Mutating a minibinder against a BMC domain-containing protein

The target is a BMC domain-containing protein from Bacillota.

Target sequence: MKGTALGLIETVGLTAAVTALDAACKTADVTLVGYEKVIGAGKAVSVAIQVVGEVAAVQAAVNAGAAAGGRVGKVLAARVIPRPHEEVDQLIKKFEKNLKKEEKKEE

Starting binder: SYFSDEELAEEIKEAMERLDKWSETASENQKRTIKIMFEFLEDLIEDIEDEELREELKDLLQYYKDRFRRRFN

In silico complex, binder last:
């Protein structure tokens, strides 16, 4: 837990988000722990991805991901949050639990 | 809505292609991430209102998910 950070990259559209995630994961040892589609002021759909790892890894991943995403679309936000709140840790655990439910349904 | 069904479908198809390319070189650690992203695409496909287009995308997604599983078995 200590030394862990949360990285967030928010883009306009899905293509920039996937491009950012691909670059982030190839640059550093980070794990995807969340995604959202976020509707702005009724005009644009944005996609947020959330990754975790050691602070240095997350910093490198977010920097590379934002750069790559920005080359194919628009990056709205790129943030690194060291030592996320207890509530964020609970959200990460809930996200992993939901993934296991989806695997059972596919069987 | 901001994206039409057709625009969202194009975004989803491009994402499938990018994830498929990524899976060719993905590490074991990245395998889980790609699987999660295919599940995100499945959620987005449910937002397509046009039933015929939605079913087409579901079939295409299943094709890419099957390719992904074969690479890691």
């Amino acid at each position: 837990m200590k030394g862990t950070a949360l990285g967030l990259i928010e883009t306009v559209g899905l293509t920039a988000a996937v491009t950012a995630l691909d670059a982030a994961c190839k640059t550093a040892d980070v794990t995807l722990v969340g995604y959202e589609k976020v509707i702005g002021a009724g005009k644009a759909v944005s996609v947020a991805i959330q990754v975790v790892g050691e602070v240095a890894a997350v910093q490198a991943a977010v920097n590379a991901g934002a750069a790559a995403g920005g080359r194919v679309g628009k990056v709205l936000a790129a943030r690194v949050i060291p030592r996320p709140h207890e509530e964020v840790d609970q959200l990460i655990k809930k996200f992993e639990k939901n993934l296991k439910k989806e695997e059972k349904k596919e069987e | 809505s901001y994206f039409s069904d057709e625009e969202l479908a194009e975004e989803i198809k491009e994402a499938m292609e990018r994830l498929d390319k990524w899976s060719e070189t993905a590490s074991e650690n990245q395998k889980r991430t790609i699987k999660i992203m295919f599940e995100f695409l499945e959620d987005l496909i449910e937002d397509i209102e046009d039933e015929e287009l939605r079913e087409e995308l579901k079939d295409l997604l299943q094709y890419y998910k099957d390719r992904f599983r074969r690479r890691f078995n």

All structures here are computed, as is every verdict on whether binding rises, falls or holds; nothing is measured.

What happens with Thr33→Ser, Ile36→Met and Glu39→Asn in the binder? Thr33 touches the target's Leu21 and Leu32, Ile36 rests against its Leu32, Tyr35, Phe95 and Leu99, and Glu39 lies near its Glu106.

Prediction: Binding is essentially unchanged, so the starting design remains the parent, the best so far. Ser33 hydrogen-bonds to the backbone of target Leu32, Met36 keeps the hydrophobic contacts, and Asn39 meets target Glu102.

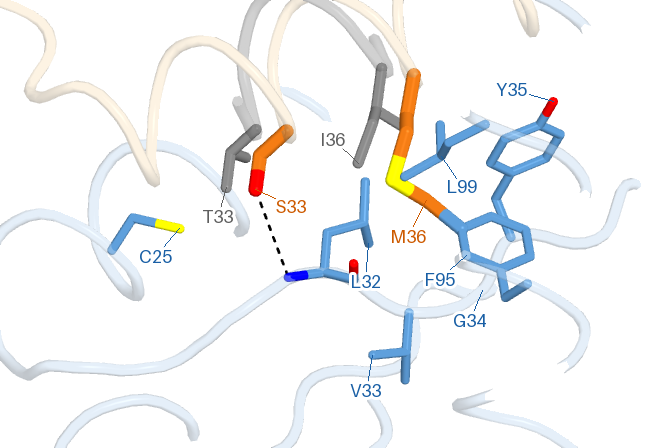
Ile36→Met and Thr33→Ser near target Leu32, Tyr35 and Phe95, with old side chains gray, new ones orange and target residues blue. These views use one predicted model apiece and draw its polar contacts as dashes; a bond that most other predictions lack is treated as absent in the text.

How does the binder take Ala15→Asp and Glu39→Leu? Ala15 sits against target Leu14, and Glu39 is near the like charge of target Glu106.

Prediction: The loss is large, and no reliable complex emerges. Burying a charge against leucine is a plausible cause, though the mutations are not separated.

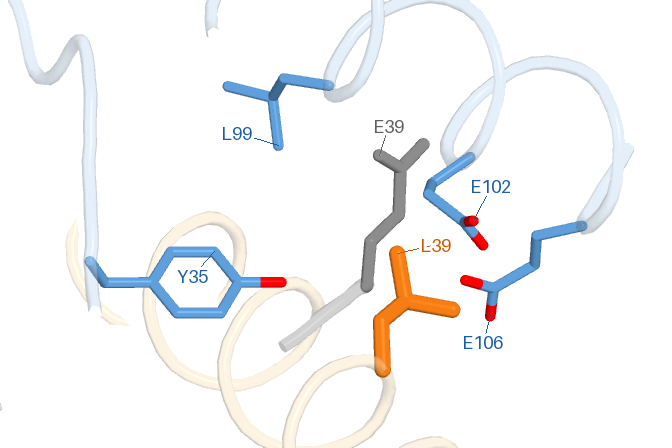
Glu39→Leu near target Tyr35, Leu99, Glu102 and Glu106.

What about Glu11→Asp, Trp22→Phe and Glu49→Asp? Glu11 hydrogen-bonds to target Leu14 and Thr15, Trp22 covers target Leu21, Asp22, Cys25 and Lys26, and Glu49 has no lasting partner.

Prediction: Binding improves, and this becomes the parent. Asp11 keeps its hydrogen bonds, adds another to target Thr15 and nestles against target Gly13 and Leu14. Phe22 covers the same patch, and Asp49 forms a salt bridge with target Lys43. Smaller side chains may allow a closer fit, but the credit is shared.

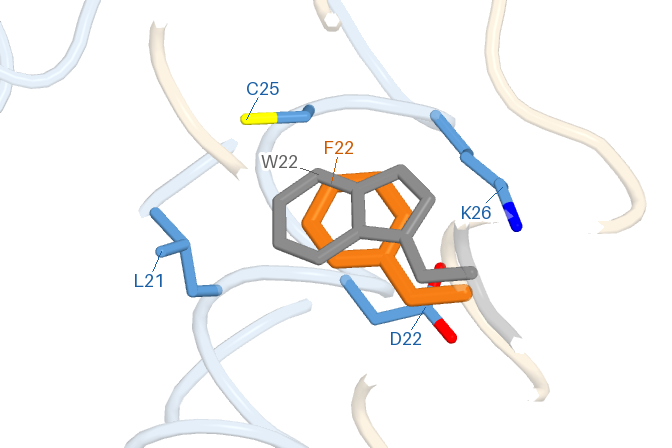
Trp22→Phe beside target Leu21, Asp22, Cys25 and Lys26.

What follows from Ser1→Val and Asp47→Gln? Ser1 grazes target Val45, while Asp47 forms a salt bridge with target Lys37.

Prediction: Binding is reduced, and the parent stays. Val1 remains peripheral, and Gln47 makes a backbone hydrogen bond with target Lys43, probably a poor exchange for the charge pair.

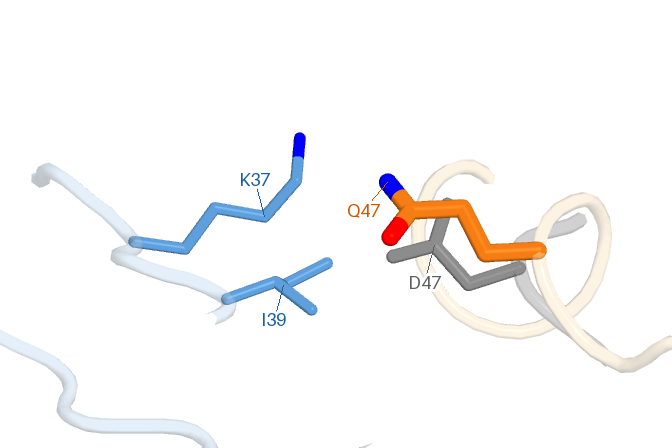
Asp47→Gln near target Lys37 and Ile39.

Next come Phe22→Leu, Glu39→Arg and Phe40→Ser: what do they do? Phe22 covers the target's Leu21 patch, Glu39 neighbors its Glu103, and Phe40 contacts its Leu14, Tyr35, Lys37 and Val47.

Prediction: Binding drops sharply, with no dependable placement of the binder. Removing two aromatic rings likely costs more than arginine could recover near an acidic surface.

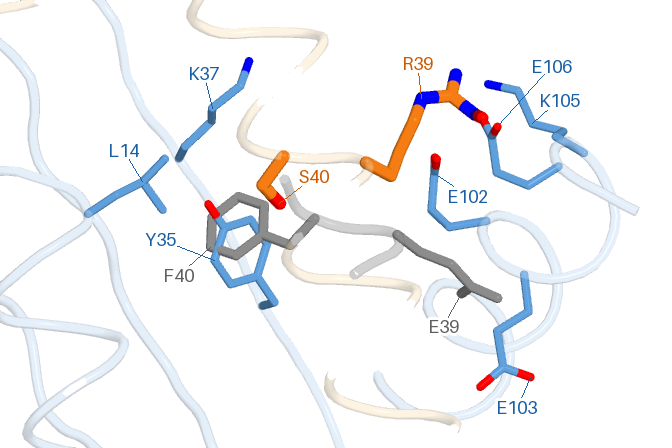
Phe40→Ser and Glu39→Arg near target Leu14, Tyr35, Lys37 and Glu103.

And if Phe22→Leu comes with Asp5→Glu and Arg32→Glu? Phe22 lies on that same patch, Asp5 brushes target Lys43, and Arg32 pairs with target Glu96.

Prediction: Again the loss is large and the complex uncertain. Leu22 is common to both steps, which casts suspicion on it, but Glu32 may also repel target Glu96.

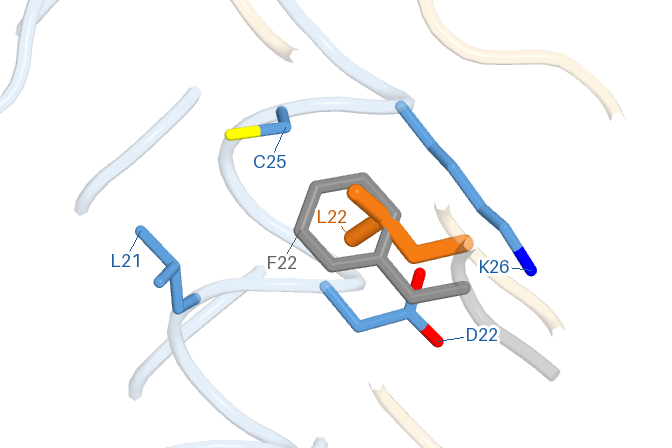
Phe22→Leu beside target Leu21, Asp22, Cys25 and Lys26.

What is the effect of Arg18→Gln and Leu19→His? Arg18 lies against target Thr15 and Val72, and Leu19 against target Val18.

Prediction: Binding is greatly reduced. Gln18 no longer reaches target Val72, His19 scarcely meets target Val18, and binder Asp11 loses hydrogen bonds to target Thr15. The first helix seems less well seated.

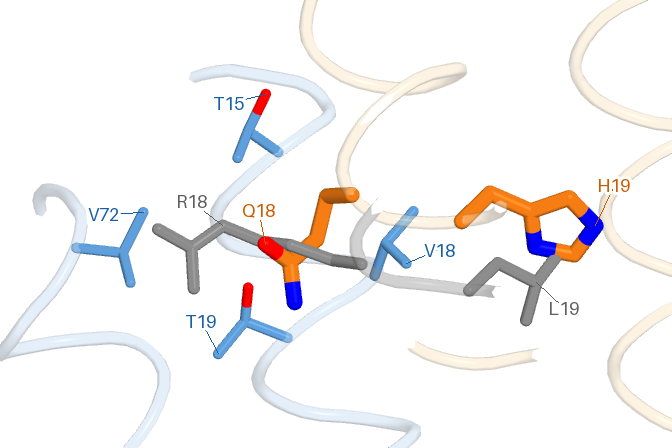
Arg18→Gln and Leu19→His near target Thr15, Val18, Thr19 and Val72.

What do Tyr2→Lys and Leu8→Glu change? Tyr2 skims target Gly42 and Lys43, and Leu8 has no regular contact.

Prediction: Binding holds about level, and the parent is kept. Neither new residue steadily touches the target, which probably explains the tolerance.

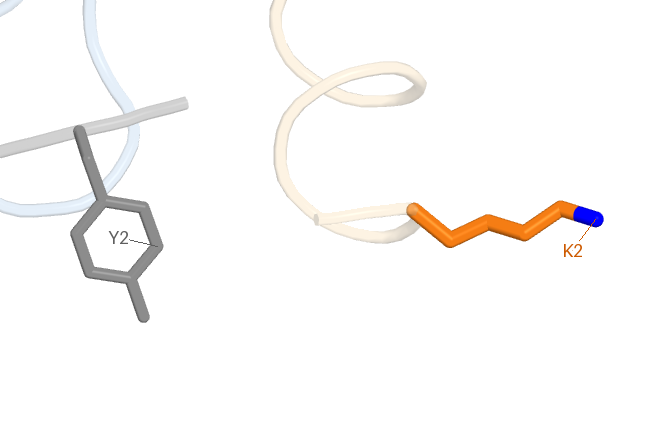
Tyr2→Lys, with the old binder laid onto the new pose and no target residue close enough to draw.

What if those two peripheral residues change instead by Tyr2→Arg and Leu8→Arg?

Prediction: There is no real change, and the parent stands. Neither arginine finds a stable partner, so position 8 appears to accept either charge.

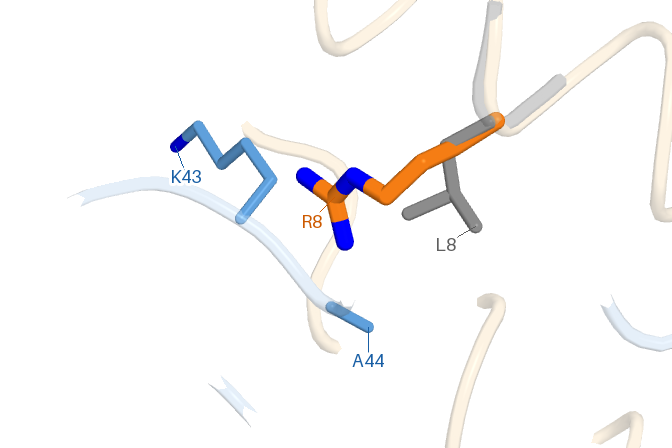
Leu8→Arg near target Lys43 and Ala44.

How do Gln30→Trp and Asp49→Tyr fare? Gln30 hydrogen-bonds to the backbone of target Cys25, and Asp49 pairs with target Lys43.

Prediction: The result is a loss. Trp30 touches target Asp22 and Cys25, and Tyr49 leans on target Lys43, but both polar links disappear. Binder Phe22 also loses contacts, perhaps crowded by the tryptophan.

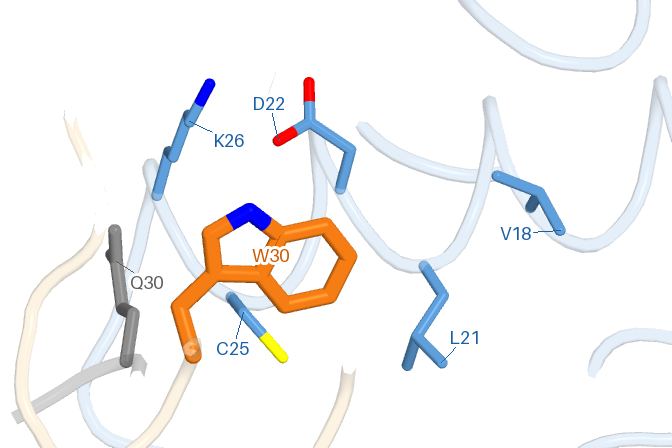
Gln30→Trp near target Asp22, Cys25 and Lys26.

What comes of Leu19→Met and Ile36→Thr? Leu19 meets target Val18, and Ile36 occupies the target's Leu32, Tyr35, Phe95 and Leu99 patch.

Prediction: Binding falls steeply. Met19 still meets target Val18, but Thr36 loses target Leu99. Since the earlier step with Met36 was neutral, this site may need a larger, nonpolar side chain, although Met19 could contribute.

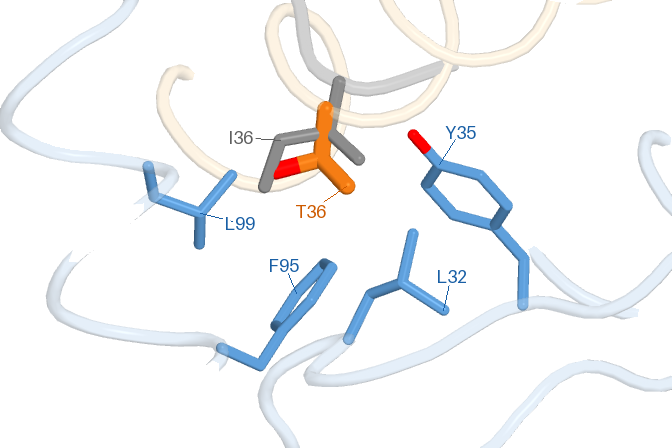
Ile36→Thr among target Leu32, Tyr35, Phe95 and Leu99.

Consider Ser4→Asp, Asp11→Glu and Phe40→Leu: what results? Ser4 grazes target Lys43, Asp11 hydrogen-bonds to target Leu14 and Thr15, and Phe40 spans target Leu14, Tyr35, Lys37 and Val47.

Prediction: Binding is reduced. Asp4 touches target Gly42 and Lys43, but Glu11 keeps only the bond to target Leu14, and Leu40 misses target Val47. Either shortfall could be responsible.

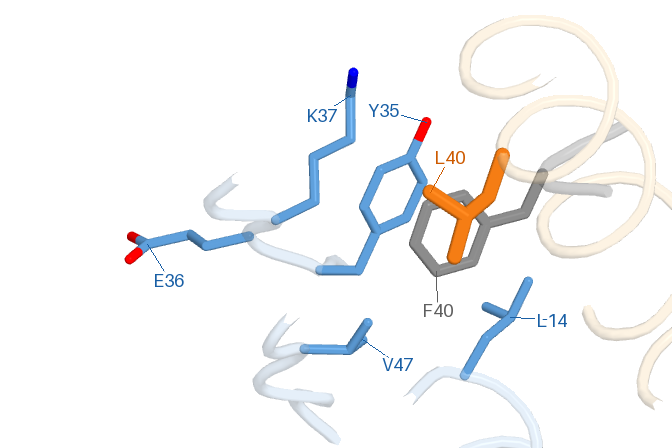
Phe40→Leu near target Leu14, Tyr35, Lys37 and Val47.

What do Phe3→Tyr and Arg18→Gln bring? Phe3 contacts target Val12, Gly13 and Lys43, and Arg18 contacts target Thr15 and Val72.

Prediction: They bring a large loss. Tyr3 retains only target Lys43. Gln18 gains target Val18 and a hydrogen bond to Thr19 but loses Val72, and binder Asp11 again sheds hydrogen bonds. The repeated pattern suggests that Arg18 matters, without isolating it.

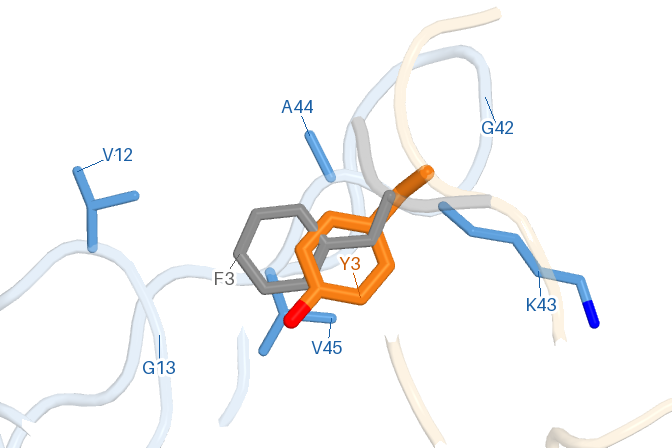
Phe3→Tyr near target Val12, Gly13, Lys43 and Val45.

How about Ser1→Leu and Leu41→Ile? Ser1 just reaches target Val45, and Leu41 touches target Leu14.

Prediction: Binding is about the same, leaving the parent in place. Leu1 makes only glancing contacts, and Ile41 appears to serve target Leu14 equally well.

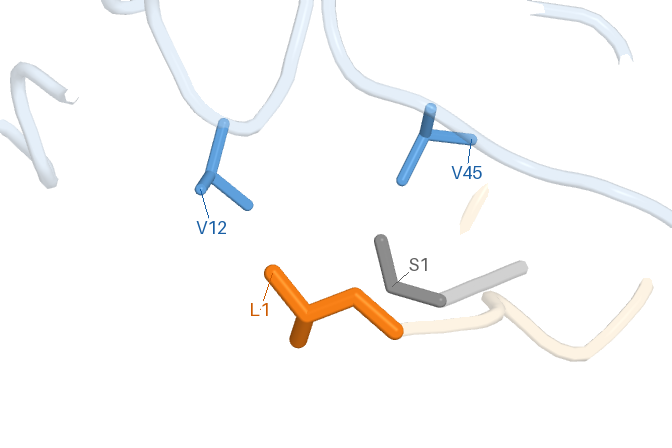
Ser1→Leu near target Val12 and Val45.

What is the outcome of Leu41→Met and Asp43→Glu? Leu41 rests on target Leu14, and Asp43 sits near the like-charged target Glu106.

Prediction: This is a gain, and the design becomes the parent. Met41 keeps the leucine contact. Glu43 lies against target Tyr35, hydrogen-bonds to it and makes a backbone hydrogen bond with target Lys37. Its extra reach is the likelier explanation, though it is not tested alone.

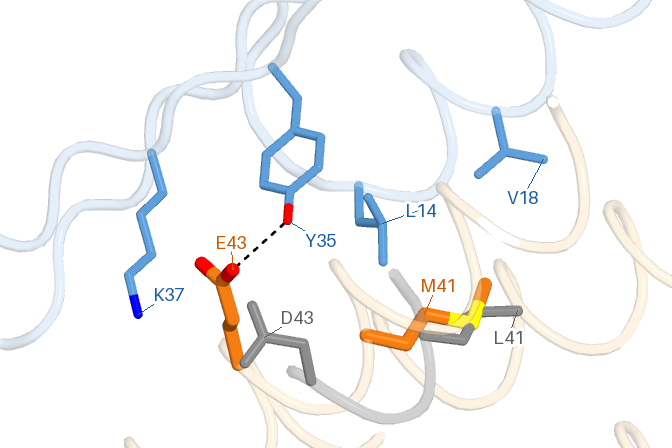
Asp43→Glu and Leu41→Met near target Leu14, Val18, Tyr35 and Lys37.

What happens with Asp5→Glu, Ala15→Glu and Glu39→Asp? In this parent, Asp5 pairs with target Lys43, Ala15 fits against target Leu14 and Thr15, and Glu39 touches target Glu102.

Prediction: Binding is reduced. Glu5 loses the salt bridge, Asp39 stays by target Glu102, and Glu15 meets target Gly13 and Val45 as the binder shifts. Position 15 probably lacks room for glutamate.

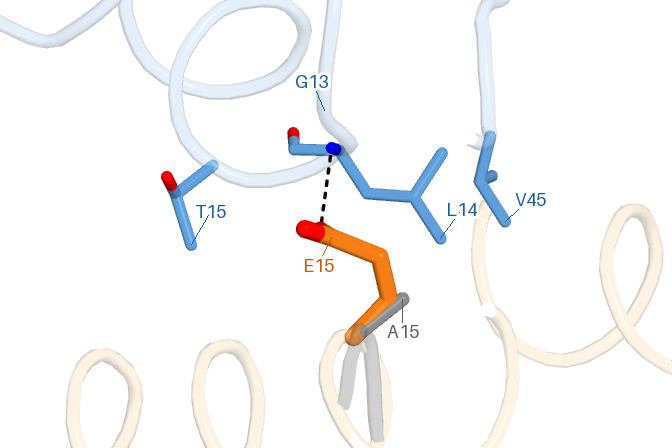
Ala15→Glu near target Gly13, Leu14, Thr15 and Val45, with the old binder laid onto the new pose.

Where do Asp11→Ala and Glu39→Tyr lead? Asp11 hydrogen-bonds to target Leu14 and Thr15, and Glu39 abuts target Glu102.

Prediction: Binding is much reduced. Tyr39 spreads over target Leu99, Glu102, Glu103 and Glu106, but Ala11 makes no hydrogen bonds. That missing network likely outweighs the added packing.

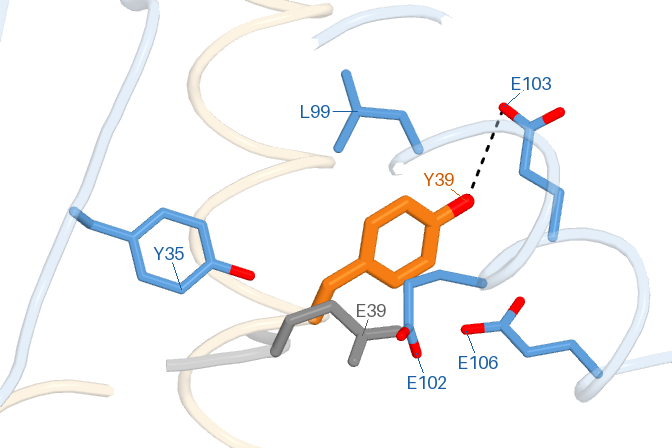
Glu39→Tyr near target Tyr35, Leu99, Glu102, Glu103 and Glu106.

What of Leu8→Arg and Ala15→Ser? Leu8 has no steady partner, and Ala15 nestles against target Leu14 and Thr15.

Prediction: Binding is essentially unchanged, and the parent remains. Arg8 approaches the like charge of target Lys43, while Ser15, apparently small enough, preserves alanine's contacts.

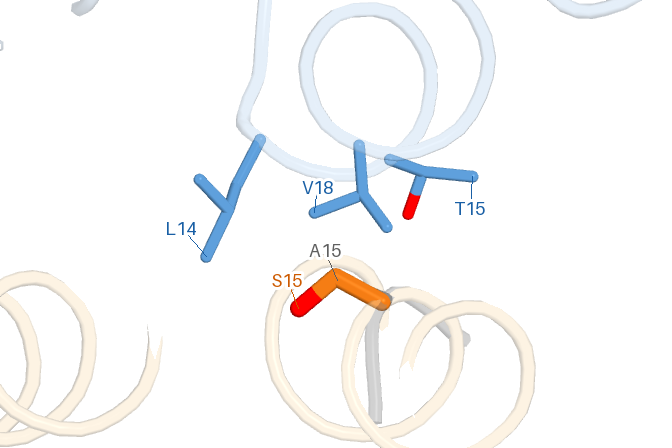
Ala15→Ser near target Leu14, Thr15 and Val18.

The best design overall carries Glu11→Asp, Trp22→Phe, Leu41→Met, Asp43→Glu and Glu49→Asp. Its interface is modelled with confidence, and its predicted binding is greatly improved over the start.

Final binder: SYFSDEELAEDIKEAMERLDKFSETASENQKRTIKIMFEFMEELIEDIDDEELREELKDLLQYYKDRFRRRFN

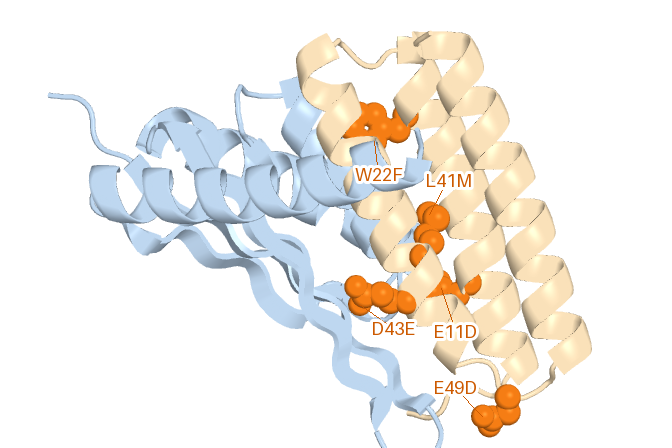
The final complex, with the target pale blue, the binder pale orange and side chains that differ from the start as orange spheres.

What does this target want? With the caution that mutations always came in groups, the predictions favor a hydrophobic binder core: Phe40 and a nonpolar residue at 41 against target Leu14, isoleucine or methionine at 36 by target Phe95 and Leu99, and an aromatic ring at 22 over target Leu21 and Cys25. Along target residues 12 to 18, they favor binder Phe3, Asp11 for its hydrogen bonds, alanine or serine at 15, Arg18 and Leu19.

At the rim, they favor binder Gln30 at the target's Cys25 backbone, Glu43 at its Tyr35, and Asp47 and Asp49 opposite its Lys37 and Lys43. Binder positions 2 and 8 look permissive. The changes to avoid are acidic residues at 15, smaller side chains at 36 or 40, leucine at 22, and trading hydrogen bonds or salt bridges for bulk.